Researcher: This site on a Kribbella 2'-5' RNA ligase superfamily protein mixes charged loops with aromatic and aliphatic side chains. How can a nanobody cover the greasy parts without stranding the charges?

Target: MTDEVRDHWYWRPGWRVGRSFYTWHLTFAESASVVGLANSYADVLARMPEVTPVPKQWLHLTMQGVGFTDRVPDADLDEIVLAAESRLARRSPFQVTVGPAVVDPETVQLPVTPVAPLQDLRNRIRAAIGDVWGLDAIPELPQLNPHISLGYWNTPAPAAPLRALLAQAPSATATTTISAISLITLHRDHQLYEWTTRKTLPLT

Starting nanobody: EVQLVESGGGLVQPGRSLTLSCAASGFRIFEEEMGWYRQAPGKQRELVAAIHGNRIDLADSVKGRFTISRDNAKNSIYLQMNSLRPEDTALYYCAAVAVMIFLAYWGQGTQVTVSS

Predicted structure:
Amino acid sequence: MTDEVRDHWYWRPGWRVGRSFYTWHLTFAESASVVGLANSYADVLARMPEVTPVPKQWLHLTMQGVGFTDRVPDADLDEIVLAAESRLARRSPFQVTVGPAVVDPETVQLPVTPVAPLQDLRNRIRAAIGDVWGLDAIPELPQLNPHISLGYWNTPAPAAPLRALLAQAPSATATTTISAISLITLHRDHQLYEWTTRKTLPLT
Amino acid sequence: EVQLVESGGGLVQPGRSLTLSCAASGFRIFEEEMGWYRQAPGKQRELVAAIHGNRIDLADSVKGRFTISRDNAKNSIYLQMNSLRPEDTALYYCAAVAVMIFLAYWGQGTQVTVSS
Repeated sequence: MTDEVRDHWYWRPGWRVGRSFYTWHLTFAESASVVGLANSYADVLARMPEVTPVPKQWLHLTMQGVGFTDRVPDADLDEIVLAAESRLARRSPFQVTVGPAVVDPETVQLPVTPVAPLQDLRNRIRAAIGDVWGLDAIPELPQLNPHISLGYWNTPAPAAPLRALLAQAPSATATTTISAISLITLHRDHQLYEWTTRKTLPLT
Repeated sequence: EVQLVESGGGLVQPGRSLTLSCAASGFRIFEEEMGWYRQAPGKQRELVAAIHGNRIDLADSVKGRFTISRDNAKNSIYLQMNSLRPEDTALYYCAAVAVMIFLAYWGQGTQVTVSS
């Protein structure tokens, strides 16, 4: 197999320094089990100059983008939040399993399962956006591939040596409960996804 | 299937004009950010112009010379390039950004060469 990783930060149309993006994320800074699992890879990732690691406060699972902040009127965003509150009513928390880490062409990532409740959550957020902008405004997308990135590749490199290094870490999983979803304002000015939280909606 | 097809490139003398077009299929262009990028030999791909709704972004190096426009009926965007200079020589790519699903689409590129 042609087996290279690629620079995550190089070919990203639409982005530029100073531009911010509204997106719905699951966040994990307060998940001791996910943070603990991520920390178990720290020594191996430190041996990979090819990877830019994700600090614990920025661990995330991307659910649904909304748009660049210079494109999205505040009134529309506020309506999307209200619609999301309604569409998440009586959506109870659920448990997921995270890991073990794998090499993806752009990231070192922790797969997250099961997919179905995460897909349901994303479908509710997409429906909320549709309530405000119409469903035709939301591009079609294949099945959700849920994951938490531990790091992003910052250069092209052969993947096989990177997999061999990753295999030196324990092959472990963690469980955590998904109990909220957050609308965040994201930027990537420092080759790192950093954000402020606009609104957090609990699952109840 | 989303496709972007560029056309209009060629060899031109300095000071002359070219119009590049990008025809899109598989989505409606007015709902997404679209733009033109260029890559000269040995350099990284750079933004030239982007359009979304009524907002236009132009690289500083092309302000006053290049104009981007959209024709929703033809599902196409255009780059009007006036007062061309040798440093505008590059492979020009059309791109569309479906930010709501974190995807970008690229055309195959069209070559613009500005020389005597």

Modeller: Every structure and outcome here comes from prediction, with nothing measured. Numbering is sequential along each chain, not an antibody scheme. Initially, the binder's CDR3 lies across target P13, F21 and W133, while binder E33 pairs with target R19.

Researcher: What happens to binding when the binder carries E32L, R55Y, V97L and F102W?

Modeller: It is predicted to deteriorate sharply. Binder R55 had hydrogen-bonded to target D70's backbone, and binder V97 and F102 had covered target P13 and F21. No reliable pose emerges, so the cause is unclear. The start remains our baseline.

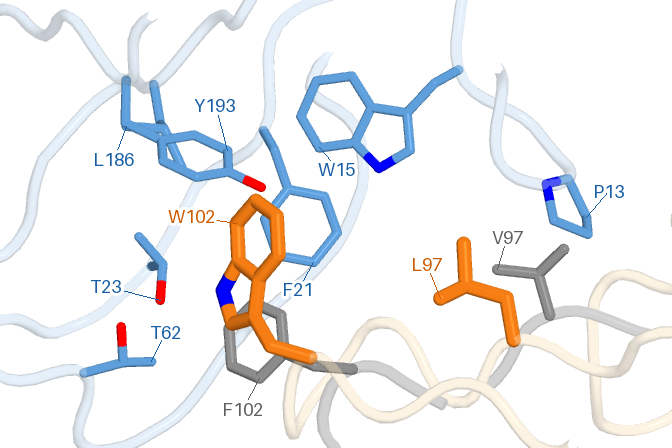
F102W and V97L near target P13 and F21, with old side chains gray, new ones orange and target residues blue. Throughout, dashed lines are the polar contacts of just the one model drawn; the discussion ignores those that don't recur across predictions.

Researcher: Is combining E31Y, V97F, V99P and A104D bad news for binding?

Modeller: No, the prediction is good news, and this becomes the baseline. In a shifted pose, binder F97 reaches beyond target P13 to the aromatic W15, F21 and F68. Binder D104 adds a salt bridge to target R12 and a hydrogen bond to Y10. Binder P99 keeps target F21, and binder Y31 only grazes the surface. Ring packing and charge pairing plausibly help, though neither is isolated.

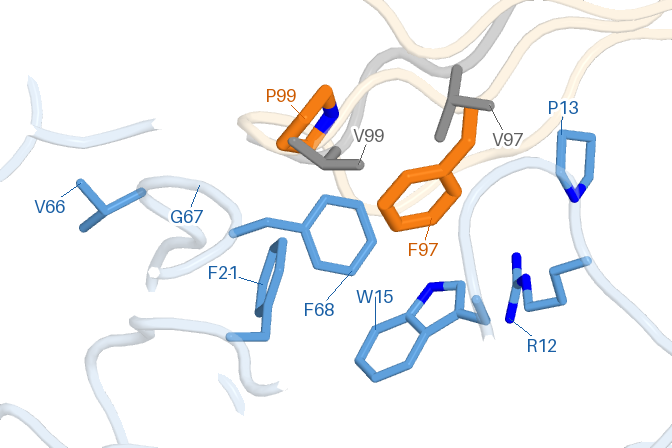
V97F and V99P near target P13, W15, F21 and F68.

Researcher: Would F102L outcompete that baseline?

Modeller: Plausibly not; they look evenly matched in prediction. This CDR3 leucine keeps target F21, trading the ring's packing against R12 and W15 for G65 contact and a backbone hydrogen bond to R12.

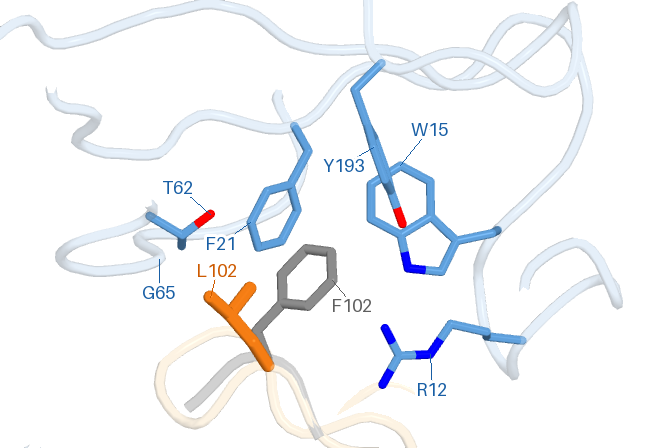
F102L near target R12, W15 and F21.

Researcher: Does F102D weaken or strengthen the grip?

Modeller: Neither; the modelled grip is essentially unchanged. Aspartate gives up the ring's packing but forms a salt bridge and backbone hydrogen bond with target R12, which may compensate. The binder keeps F102.

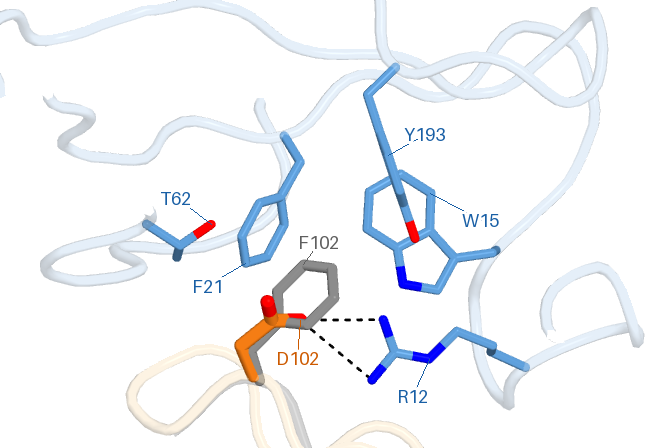
F102D near target R12, W15 and F21.

Researcher: What happens with E33Y, M100P, I101S and F102M?

Modeller: Predicted binding deteriorates badly, leaving no trustworthy pose. Binder E33 had paired with target R19 and R71, while binder M100 and I101 covered the hydrophobic patch around target P139. Either loss could matter.

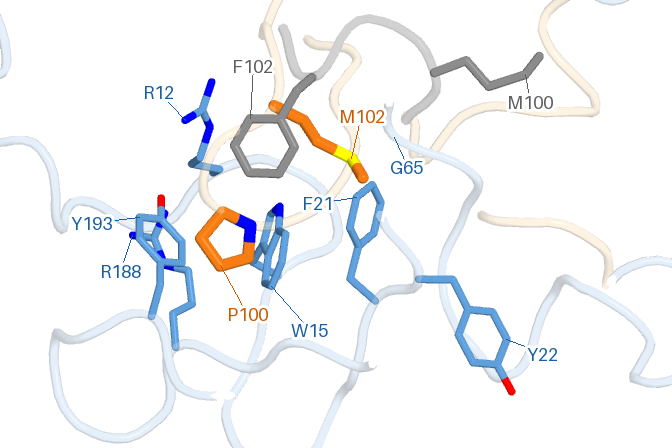
M100P and F102M, laid onto the earlier pose, near target W15, F21 and G65.

Researcher: Is P99M bad news?

Modeller: Yes, binding is expected to weaken. Methionine adds target W15 and F68 to proline's F21 contact, but binder F97 loses target F21 and binder F102 loses target W15. The longer chain may crowd its CDR3 neighbors.

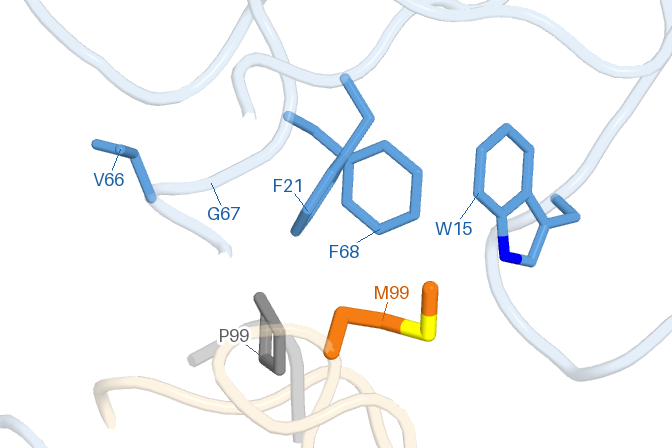
P99M near target W15, F21 and F68.

Researcher: Would E33Y alone outcompete the baseline?

Modeller: No, it is predicted to lose heavily. The CDR1 glutamate had bridged target R19 and R71, and tyrosine yields no dependable pose. A bulky neutral ring presumably cannot replace a carboxylate between two arginines.

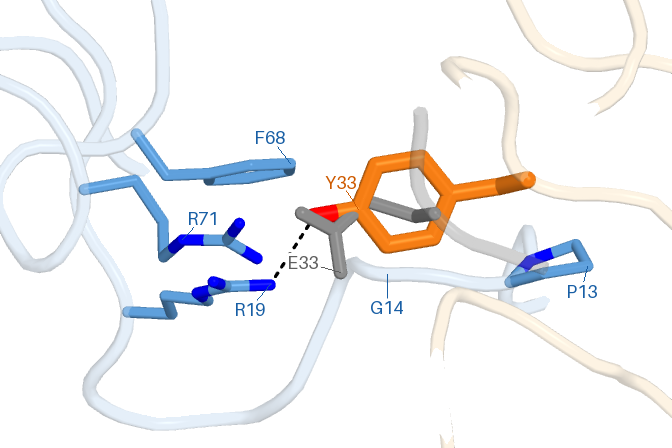
E33Y near target R19, F68 and R71.

Researcher: Do E33K and D104R weaken or strengthen the grip?

Modeller: They weaken the predicted grip greatly, with no settled pose. Both acids had formed salt bridges to target arginines, so reversing their charges probably turns attraction into repulsion.

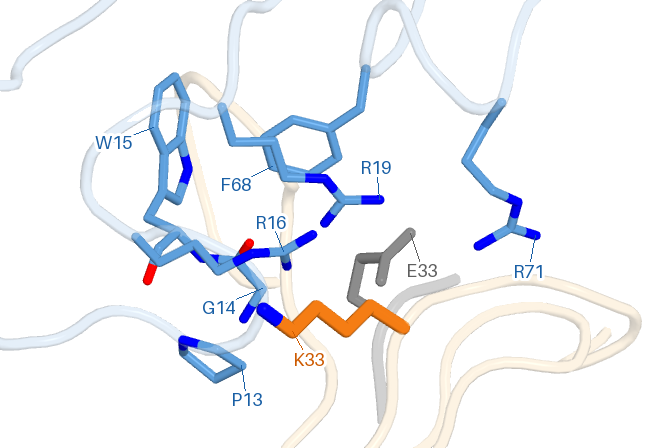
E33K, laid onto the earlier pose, near target R19 and R71.

Researcher: What happens when E33Y accompanies F102M?

Modeller: Computed binding deteriorates severely, and the binder cannot be placed reliably. E33Y alone did as much, removing the partner of target R19 and R71, so this says little about methionine.

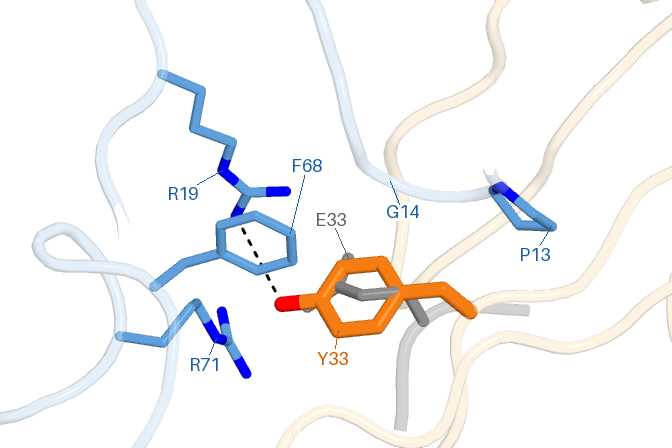
E33Y near target G14, R19 and R71.

Researcher: Are R28E, G53K, D57P and L103R bad news?

Modeller: Yes, very bad news in prediction. Binder R28 had a salt bridge to target D136, which glutamate loses. The other three positions scarcely met the target before and gain nothing. Proline might distort CDR2, but the contacts don't fully explain so large a drop.

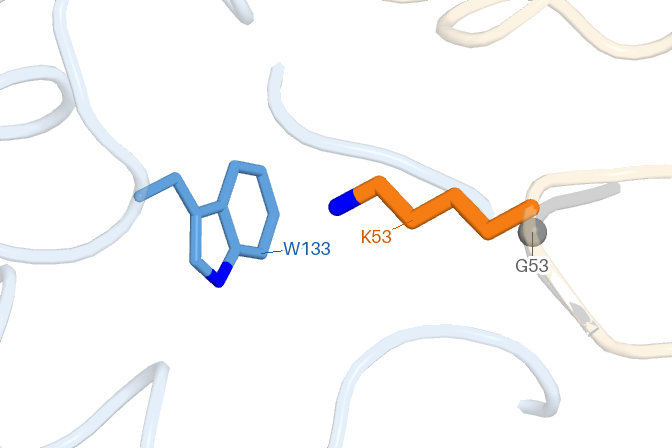
G53K with target W133, the old binder laid onto the new pose.

Researcher: Would M100F with D104E outcompete the baseline?

Modeller: No, it is expected to lose by far, and no credible pose appears. A rigid ring may not fit where methionine met target V66, W133 and P139, or the longer acid may misalign with target Y10 and R12.

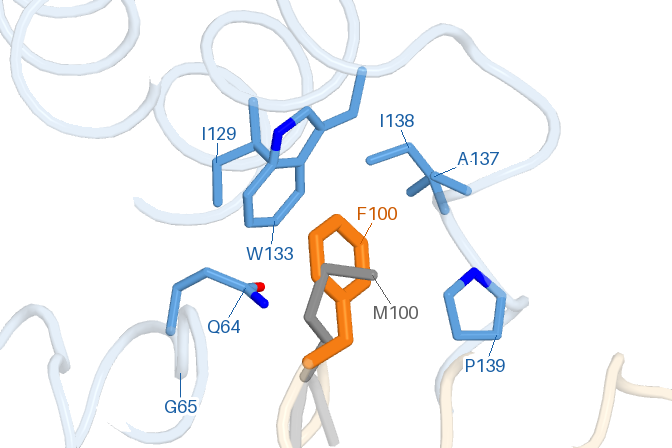
M100F near target I129, W133 and P139.

Researcher: Does A95Y weaken or strengthen the grip?

Modeller: It weakens the modelled grip. At the base of CDR3, tyrosine rests against target P13, which alanine only brushed, but binder F97 and F102 both lose target W15. The added bulk may displace more useful packing.

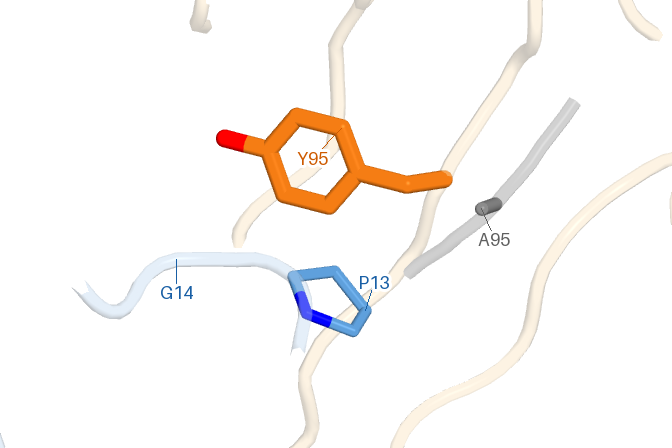
A95Y near target P13 and G14.

Researcher: What happens with Y31R?

Modeller: Predicted binding stays about level. The CDR1 tyrosine only skimmed target R71, whereas arginine lies against target W133 and A137. That extra contact brings no evident benefit, so the binder keeps Y31.

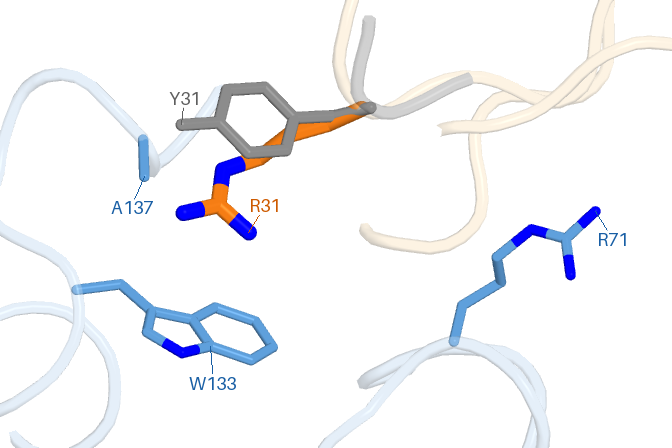
Y31R near target R71, W133 and A137.

Researcher: Is R55K bad news?

Modeller: No, it is predicted good news and joins the baseline. The CDR2 arginine sat near the like charge of target R16, while lysine lies along target R71. Binder H52 also gains that contact, and binder Y37 hydrogen-bonds to target G14's backbone. Since lysine is still positive, better placement of the charge may be the reason.

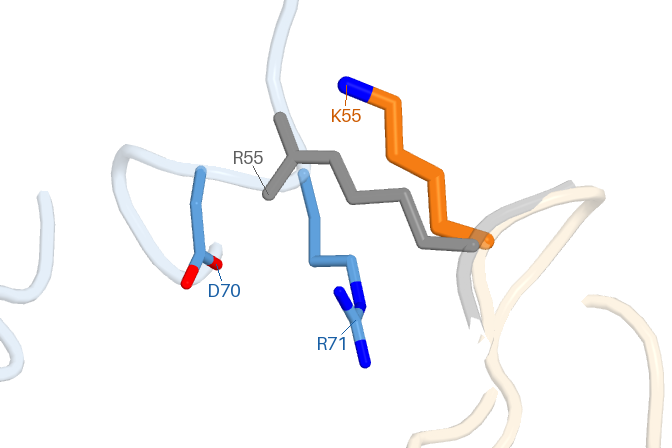
R55K near target D70 and R71, the old binder laid onto the new pose.

Researcher: Would a design with R28K, E33L, H52Q and I101S outcompete this baseline?

Modeller: No, it is predicted to fall far behind, without a convincing pose. Leucine cannot make glutamate's salt bridges to target R19 and R71, and serine offers little to target P139 and L141, where isoleucine sat. The individual effects remain unresolved.

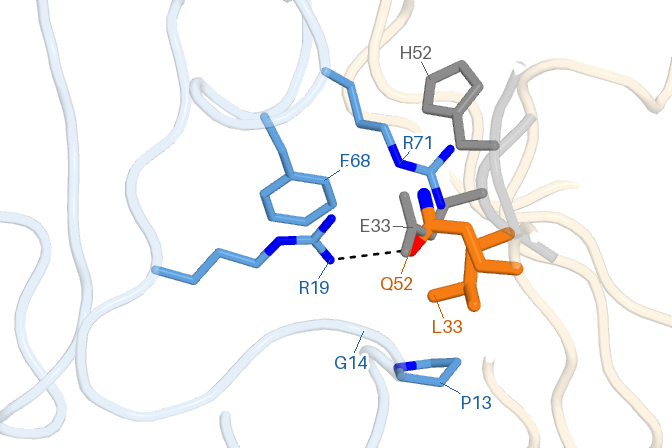
E33L and H52Q near target R19, F68 and R71.

Researcher: Do H52Q and F97L weaken or strengthen the grip?

Modeller: They greatly weaken the computed grip. Glutamine retains histidine's contact with target R71 and adds a hydrogen bond, whereas leucine keeps target P13 and F68 but loses W15 and F21. The missing phenyl ring is the likelier cause, though the two changed together.

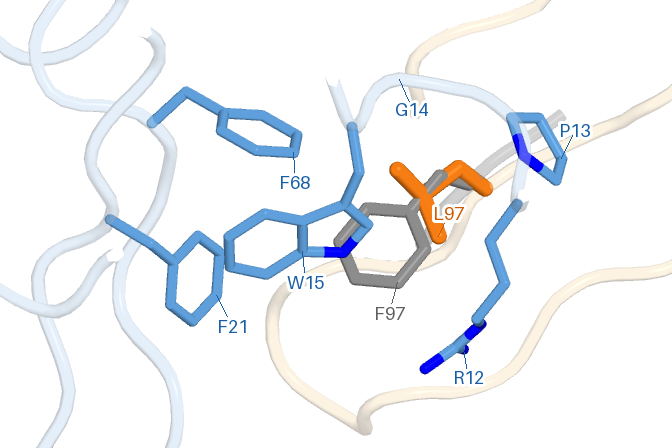
F97L near target P13, W15, F21 and F68.

Researcher: What happens with A98L and M100L?

Modeller: Binding is predicted to improve, and both enter the baseline. Binder L100 keeps methionine's packing against target I129, W133, I138 and P139 and adds V66, while its backbone hydrogen-bonds to target R126 as well as Q64. A branched chain may fit this patch better. Binder position 98 makes no lasting contact either way, but could help shape CDR3.

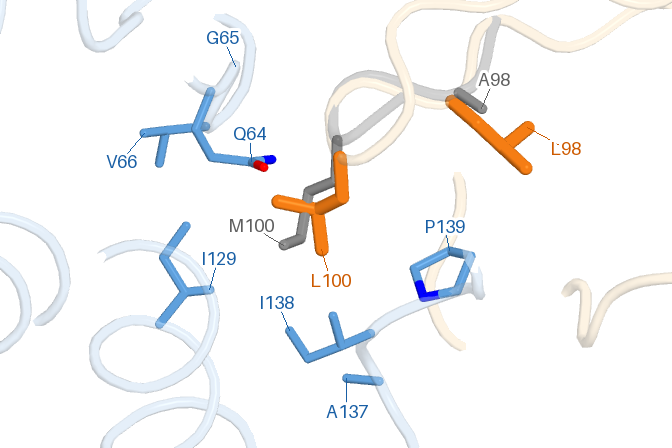
M100L and A98L with target V66, I129, I138 and P139.

Researcher: Are L100F and F102R bad news?

Modeller: Yes, predicted binding is far worse, and the pose becomes uncertain. Phenylalanine may overfill leucine's place beside target W133, while arginine brings positive charge to a position that touched target R12. Either could be responsible.

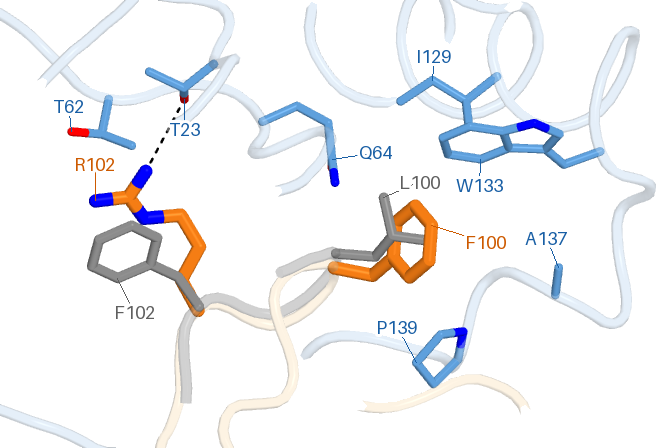
L100F and F102R near target T62, Q64 and W133.

Researcher: Which design is best overall?

Modeller: The one carrying E31Y, R55K, V97F, A98L, V99P, M100L and A104D. It has a confidently modelled interface and is predicted to bind far better than the start.

Its sequence: EVQLVESGGGLVQPGRSLTLSCAASGFRIFYEEMGWYRQAPGKQRELVAAIHGNKIDLADSVKGRFTISRDNAKNSIYLQMNSLRPEDTALYYCAAFLPLIFLDYWGQGTQVTVSS

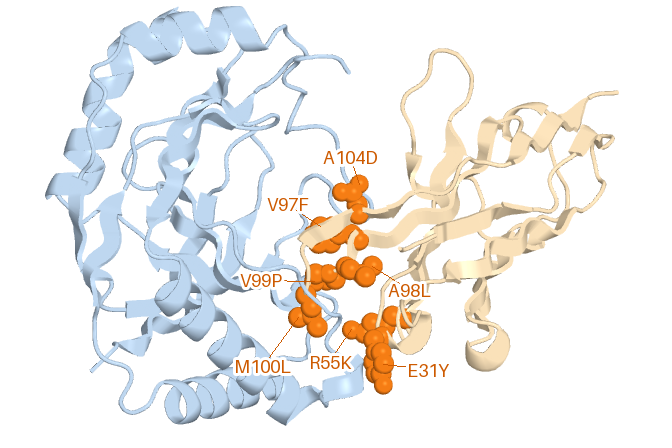
The final complex, target pale blue and binder pale orange, with side chains that differ from the start as orange spheres.

Researcher: What does this target want from a binder?

Modeller: The predictions favor acids facing its arginines: binder E33 between target R19 and R71, the clearest case, and binder D104 beside target R12. They favor an aromatic ring at binder 97 against target W15, F21 and F68, and aliphatic chains at binder 100 and 101 around target P139, though the evidence for 97, 100, 101 and 104 comes from combined substitutions. On the binder, proline beats methionine at 99, lysine beats arginine at 55, and 102 tolerates leucine or aspartate.

They argue against removing the binder's acid at 33, adding bulk at 95 or 99, and probably placing phenylalanine at 100. A larger side chain can gain contacts of its own while costing its neighbors theirs.